# Side-chain replacements in a nanobody modelled against UPF0225 protein ABN611_35135

The target was ABN611_35135, a protein of the UPF0225 family. The site examined combined helical and strand surfaces with a long loop and the C-terminal end of the modelled chain.

Target sequence: MPVPSSCPCGQGASYAACCQPLHLGKTTASTAEQLMRSRYTAFVMRDAAYLRRTWSVTTRPAALDFHFPDREWTGLEILDTTGGSPFHSEGTVEFRAHYTTNGRPGAQHENSTFTREAGEWVYVAAL

Starting nanobody (VHH): DVQLVESGGGLVQAGGSLRLSCAASGFTFSNYGMYWGRQAPGKGREWVSFIKYDGSGKAYASSVKGRFTISRDNAKNTLYLQMNNLKPEDTALYYCAKEGLGGFDPEGSWGQGTQVTVSS

The predicted pose of the binder on its target:
Amino acid sequence: MPVPSSCPCGQGASYAACCQPLHLGKTTASTAEQLMRSRYTAFVMRDAAYLRRTWSVTTRPAALDFHFPDREWTGLEILDTTGGSPFHSEGTVEFRAHYTTNGRPGAQHENSTFTREAGEWVYVAAL
Amino acid sequence: DVQLVESGGGLVQAGGSLRLSCAASGFTFSNYGMYWGRQAPGKGREWVSFIKYDGSGKAYASSVKGRFTISRDNAKNTLYLQMNNLKPEDTALYYCAKEGLGGFDPEGSWGQGTQVTVSS
Repeated sequence: MPVPSSCPCGQGASYAACCQPLHLGKTTASTAEQLMRSRYTAFVMRDAAYLRRTWSVTTRPAALDFHFPDREWTGLEILDTTGGSPFHSEGTVEFRAHYTTNGRPGAQHENSTFTREAGEWVYVAAL
Repeated sequence: DVQLVESGGGLVQAGGSLRLSCAASGFTFSNYGMYWGRQAPGKGREWVSFIKYDGSGKAYASSVKGRFTISRDNAKNTLYLQMNNLKPEDTALYYCAKEGLGGFDPEGSWGQGTQVTVSS
């Protein structure tokens, strides 16, 4: 599988310098926004193990199903955040994830919530 | 395609009870946690309750804790919300939602909603 030349999360760095160390478990997200960007990239890369590992145990699904017959994710736009700093225990990240389905553009707008479990940021739920 | 259909809303006097249902199809219901949310007129969305995929964990917003009970029947692909001791501030459009893949579920995960109106 070819490694993308730039990280899908849109911060301008290569995947290897941006989200890959988090996906490999070499470091952890310091903010809720970093976690959300790393999870978006994991979703693009279909990395089920990372998504489960960074999902709150209280909300984690039994299995992950990457059932998107013709959808291609094309970018991520962060709209707003609350809390989620290295010094907070909770946070939210509002974002717009862009995609095409059969060449037709679309976007998904969500406000996601995050908390810490065992000192690590994890995804909890969408608002 | 994910399909969520809420029912059981209506008009009820304060102190009364309602039981909401959410019929789910188009996905493996027993793999995913489920939410109830609500939206009152002129207000943003508020999450109300969550239940884990196997029913082993439940969570509630502080405004409804002790009064509302979330449950699921995985054999019937149905989510429930038992609402007791209803108050006028519980008046809202109530909707169920499928747990997504961290907000990136392309199928959409929200139903159309069922109206609950609590009169004094």

All structures and binding effects were computed, and confirming them would require experiments. Each step modified the current lead, the best design up to that point, and was compared with it. Numbering ran sequentially along each chain, without an antibody scheme, and residues belong to the nanobody unless identified as the target's.

## 1. E99F

CDR3 residue E99 was replaced with phenylalanine. Its original contacts were unknown, because the starting design could not be placed reliably on the target. Predicted affinity decreased, and the starting design remained the current lead. The variant's placement was also uncertain, leaving no structural explanation.

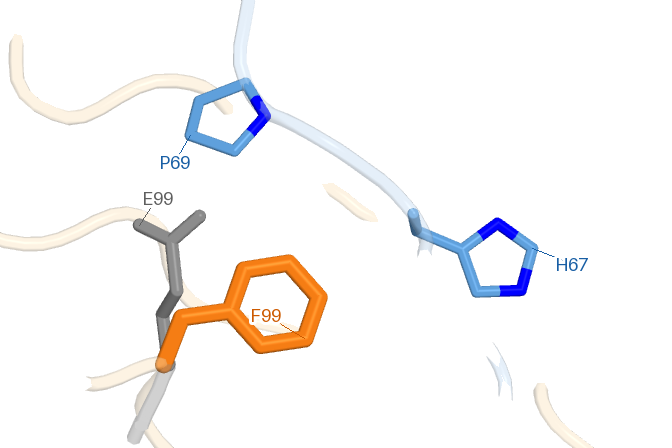
E99F near target H67 and P69, with the old side chain gray, the new one orange and target residues blue. Dashes in these pictures mark polar contacts in a single prediction; a bond that most other predictions lack is treated as absent in the text.

## 2. G57Y and P106I

This step paired G57Y in CDR2 with P106I in CDR3, where neither original residue had assignable contacts. The predicted effect was positive, and both replacements were carried forward. In the now well-defined complex, Y57 rested against target T58, while I106 had no consistent partner. Added aromatic surface or the removal of proline's backbone constraint may have helped, but the two were not tested separately.

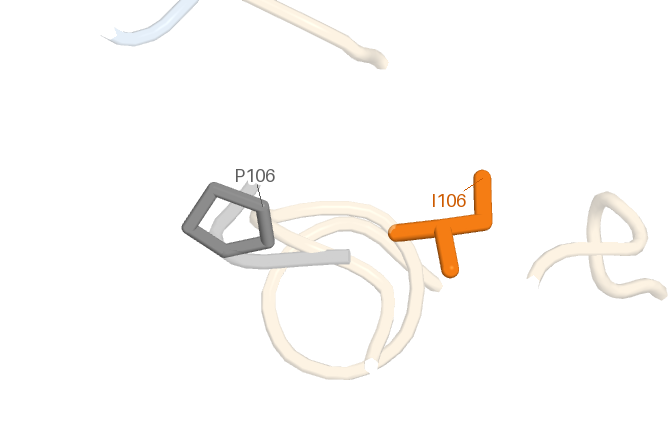
P106I, with no target residue near enough to be drawn.

## 3. Y53R

Y53 in CDR2, which lay against target loop residues P61 and A62, became arginine. Predicted affinity decreased sharply. No reliable binding arrangement emerged, possibly because a flexible, charged side chain was a poor substitute for a ring on this small nonpolar patch.

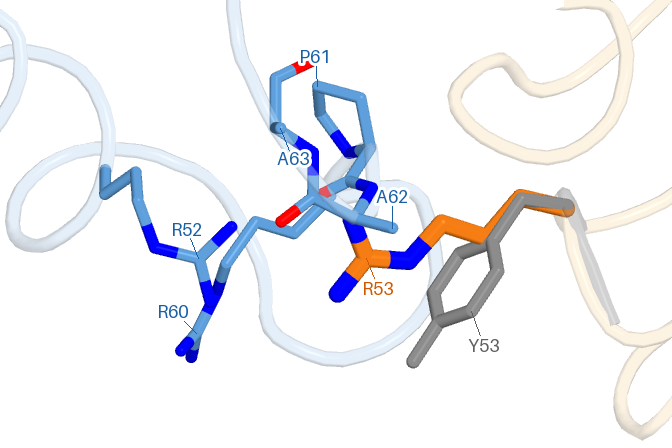
Y53R with target R52, R60, P61, A62 and A63.

## 4. G103S

Serine replaced G103, a CDR3 residue that only grazed target Q108. The predicted effect was strongly negative, and the nanobody could no longer be positioned with confidence. The loop may have needed glycine's small size or its access to unusual backbone angles.

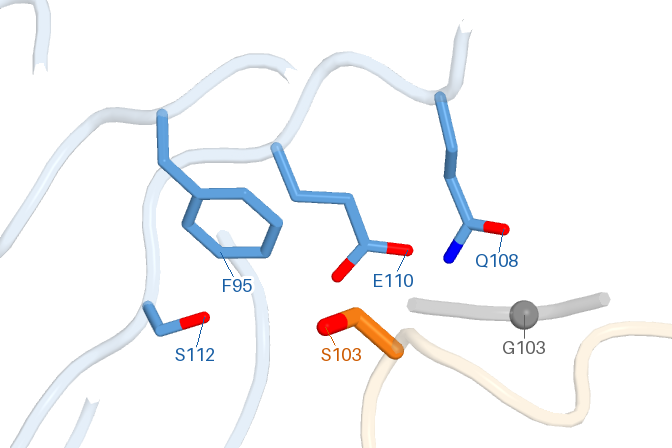
G103S with target F95, Q108, E110 and S112.

## 5. F50Y and Y57F

In CDR2, F50Y added a hydroxyl to the ring contacting target T59, while Y57F removed one from the ring contacting target T58. A large decrease in predicted affinity followed, with no dependable model of the complex. Crowding at position 50 or lost polarity at position 57 was plausible, but neither could be singled out.

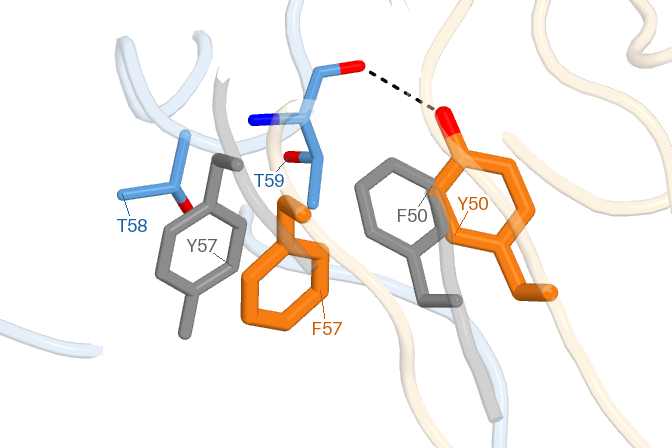
F50Y and Y57F with target T58 and T59.

## 6. G102L

G102 in CDR3, in marginal contact with target F95, Q108 and E110, was changed to leucine. Predicted affinity increased greatly, and the variant became the current lead.

L102 nestled against target helix residues M36, R39, Y40 and F43 and formed a backbone hydrogen bond to target S112. Elsewhere, L101 gained a backbone hydrogen bond to target R39, and Y57 reached target T59. Leucine probably filled a largely hydrophobic space that glycine had left empty, helping to seat the surrounding loop.

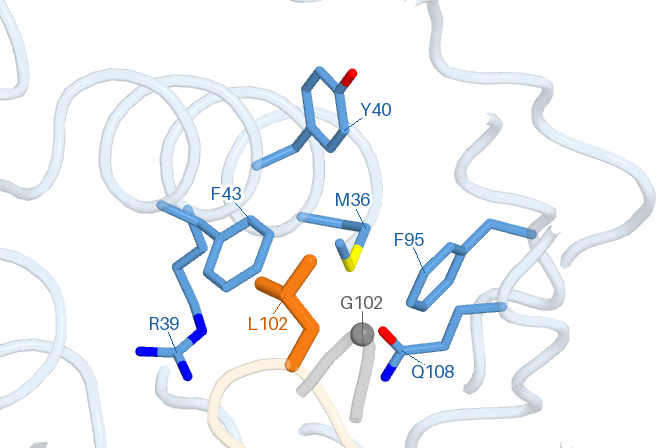
G102L with target M36, R39, Y40, F43, F95 and Q108.

## 7. E99Q

E99, by now lying against target W55 and P61, was converted to glutamine. The predicted effect was positive, so Q99 was retained.

Glutamine preserved both contacts and added a hydrogen bond to the backbone of target T59. D105 gained backbone hydrogen bonds to target Q108 and E110, and I106 met target F95, although Y35 lost its packing against target A126. The amide likely suited this position because it kept glutamate's shape, could donate a hydrogen bond and avoided placing a charge against nonpolar rings.

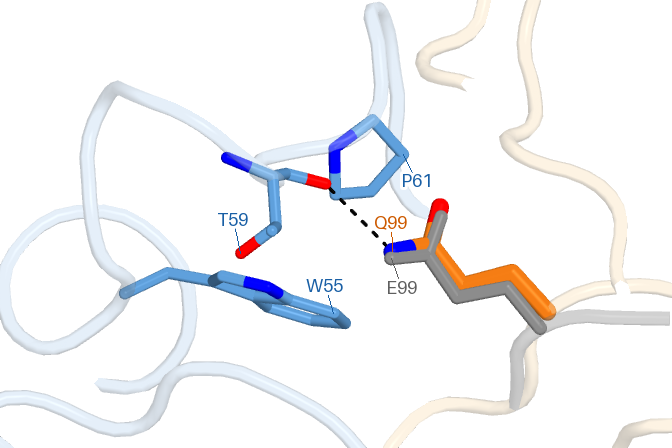
E99Q with target W55, T59 and P61.

## 8. F104Y

Tyrosine replaced CDR3 residue F104, which had contacted target A126. Predicted affinity increased, and Y104 joined the current lead.

The ring covered target A126 and L127, with a side-chain hydrogen bond to the latter's backbone, while the Y104 backbone bonded to target Q108 and E110. N31, Y35 and I106 gained packing against target A63, A126 and R71, respectively. Meanwhile, L102 lost contact with target M36 and R39, and D105 lost its bond to target Q108. The added hydroxyl plausibly secured the end of the target chain without sacrificing aromatic packing.

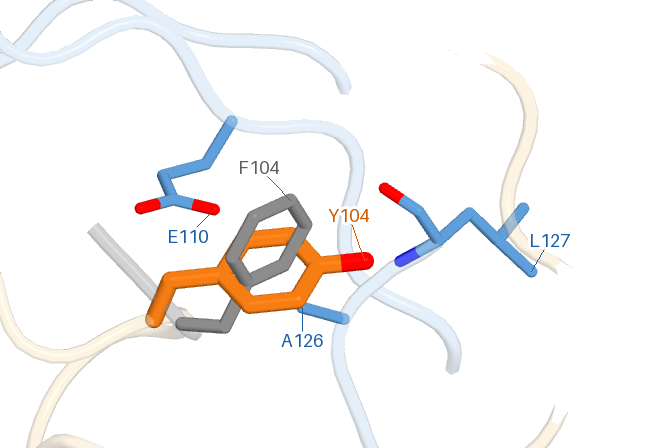
F104Y with target E110, A126 and L127.

## 9. Q99L

Q99, which contacted target W55 and P61 and bonded to the backbone of target T59, became leucine. The predicted effect was markedly negative. L99 touched target W55, T59, Y123 and A125, and G103 gained a backbone hydrogen bond to target Y123. However, glutamine's hydrogen bond disappeared, Y104 parted from target L127, and N31 from target A63. Extra hydrophobic contact apparently could not offset these losses.

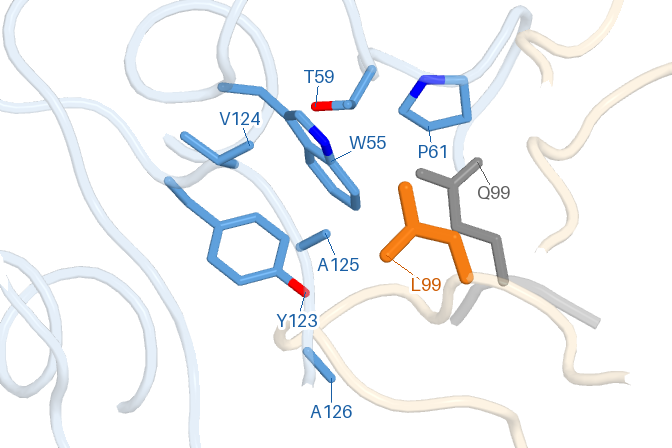
Q99L with target W55, T59, P61 and Y123 through A126.

## 10. G100A and L102I

G100A and L102I were introduced together in CDR3. G100 had brushed target W55, while L102 had contacted target Y40 and F43 and bonded to target S112. Predicted affinity decreased substantially.

A100 still only skimmed target W55, and I102 retained only target F43. Y32 gained a hydrogen bond to target D65, but Y104 lost its bond to target L127, and I106 left target R71 and Q108. Isoleucine's branching near the backbone, alanine's added methyl group, or both may have disturbed the loop.

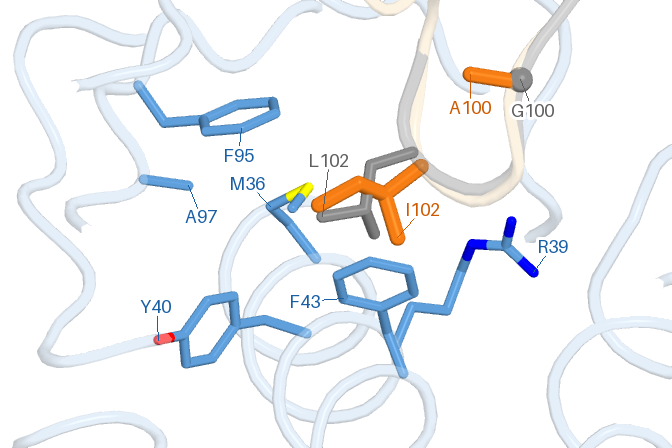
L102I and G100A with target M36, R39, Y40, F43, F95 and A97.

## 11. Y53I

Isoleucine took the place of Y53, whose ring covered target P61 and A62. The predicted effect was negative. I53 scarcely reached either residue, although Y32 gained contact with target A63 and L101 with target F68. Hydrophobicity alone seemed insufficient without the reach and flat face of a ring.

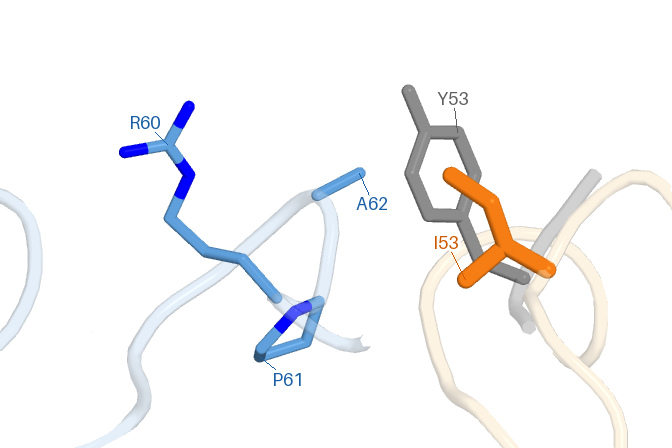
Y53I with target R60, P61 and A62.

## 12. G100F

G100, in only glancing contact with target W55, was enlarged to phenylalanine. Predicted affinity decreased steeply. The new ring nevertheless met target F43, F68, W73 and Q108, while Y32 engaged target P61 and D65, and L101 reached target L51. Y104, however, lost both its packing and its hydrogen bond with target L127, suggesting that accommodating the bulk displaced more valuable CDR3 interactions.

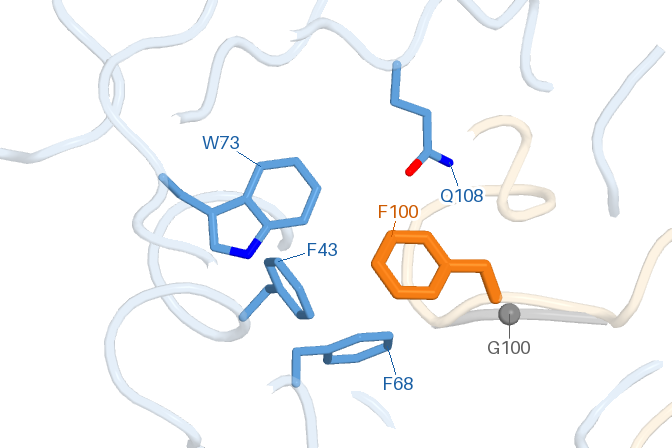
G100F with target F43, F68, W73 and Q108.

## 13. Y35R and L101D

This step combined Y35R in CDR1 with L101D in CDR3. Y35 had packed against target A126 and bonded to its backbone; L101 had contacted target F43, L64 and F66, with a backbone hydrogen bond to target R39. Together they had a strongly negative predicted effect.

Both hydrogen bonds survived, and D101 added one to the backbone of target H67. Y32 and L102 also gained contacts with target P61 and R39, respectively. Yet the replaced positions lost packing against target A126 and L64, and Y104 lost its bond to target L127. Placing charges on nonpolar surfaces was probably costly, though each replacement's share remained unresolved.

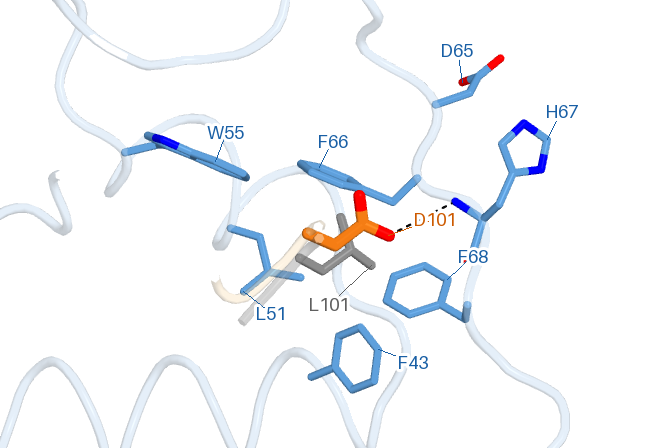
L101D with target F43, L51, W55 and D65 through F68.

## 14. Y53W

Y53, still resting on target P61 and A62, was replaced with tryptophan. Predicted affinity was essentially unchanged, and the current lead was kept. W53 covered the same two residues, so the larger ring appeared to fit without finding additional useful surface.

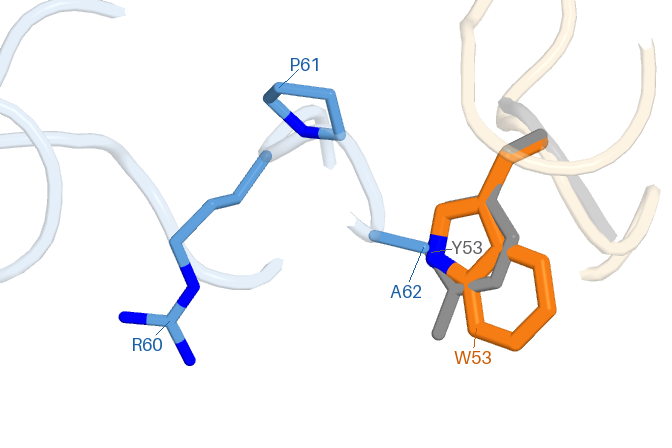
Y53W with target R60, P61 and A62.

## 15. Y53F

Y53F removed the hydroxyl from the ring lying against target P61 and A62. The predicted effect was about neutral, and tyrosine stayed. F53 maintained both contacts, and L102 picked up target F95. The ring, rather than its hydroxyl, therefore seemed to be the useful feature.

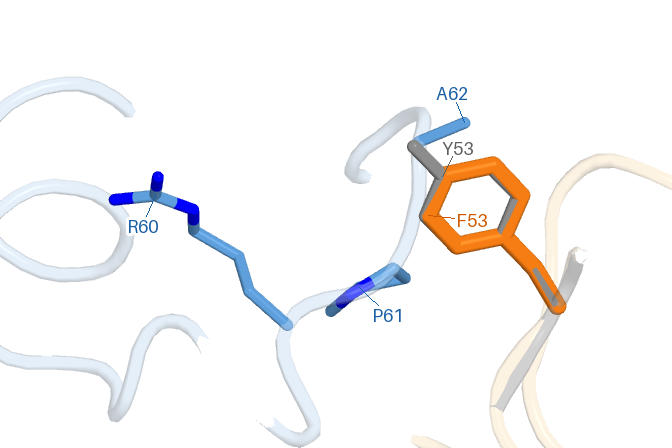
Y53F with target R60, P61 and A62.

## The preferred design and its interface

The best design was the one obtained in step 8. It carried G57Y, E99Q, G102L, F104Y and P106I, and had a confidently modelled interface and far higher predicted affinity than the start.

Final sequence: DVQLVESGGGLVQAGGSLRLSCAASGFTFSNYGMYWGRQAPGKGREWVSFIKYDGSYKAYASSVKGRFTISRDNAKNTLYLQMNNLKPEDTALYYCAKQGLLGYDIEGSWGQGTQVTVSS

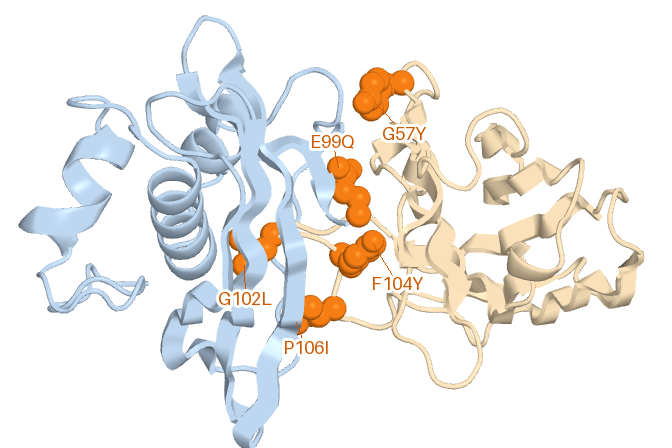
The final complex, with the target pale blue, the nanobody pale orange and side chains differing from the start as orange spheres.

The predictions favored a CDR3 that combined hydrophobic packing with hydrogen bonds involving the backbone. Leucines at 101 and 102 covered target Y40, F43, L64 and F66, a neutral amide at 99 bonded to target T59, and tyrosine at 104 linked target Q108 and E110 with the chain end. Nearby, I106 contacted target R71 and Q108, while Y35 and framework W47 met target A126 and L127. Along the target loop from T58 to A62, the preferred design presented aromatic rings at 50, 53 and 57, flanked by hydrogen bonds from N31 and K52. Tyrosine, phenylalanine and tryptophan served about equally at 53.

The predictions disfavored enlarging the glycines at 100 and 103, placing leucine or phenylalanine at 99, and removing the ring at 53. F50Y with Y57F, G100A with L102I, and Y35R with L101D were disfavored as pairs. Additional contacts alone were a poor guide, since every variant that gained them while losing the bond from Y104 to target L127 had much lower predicted affinity.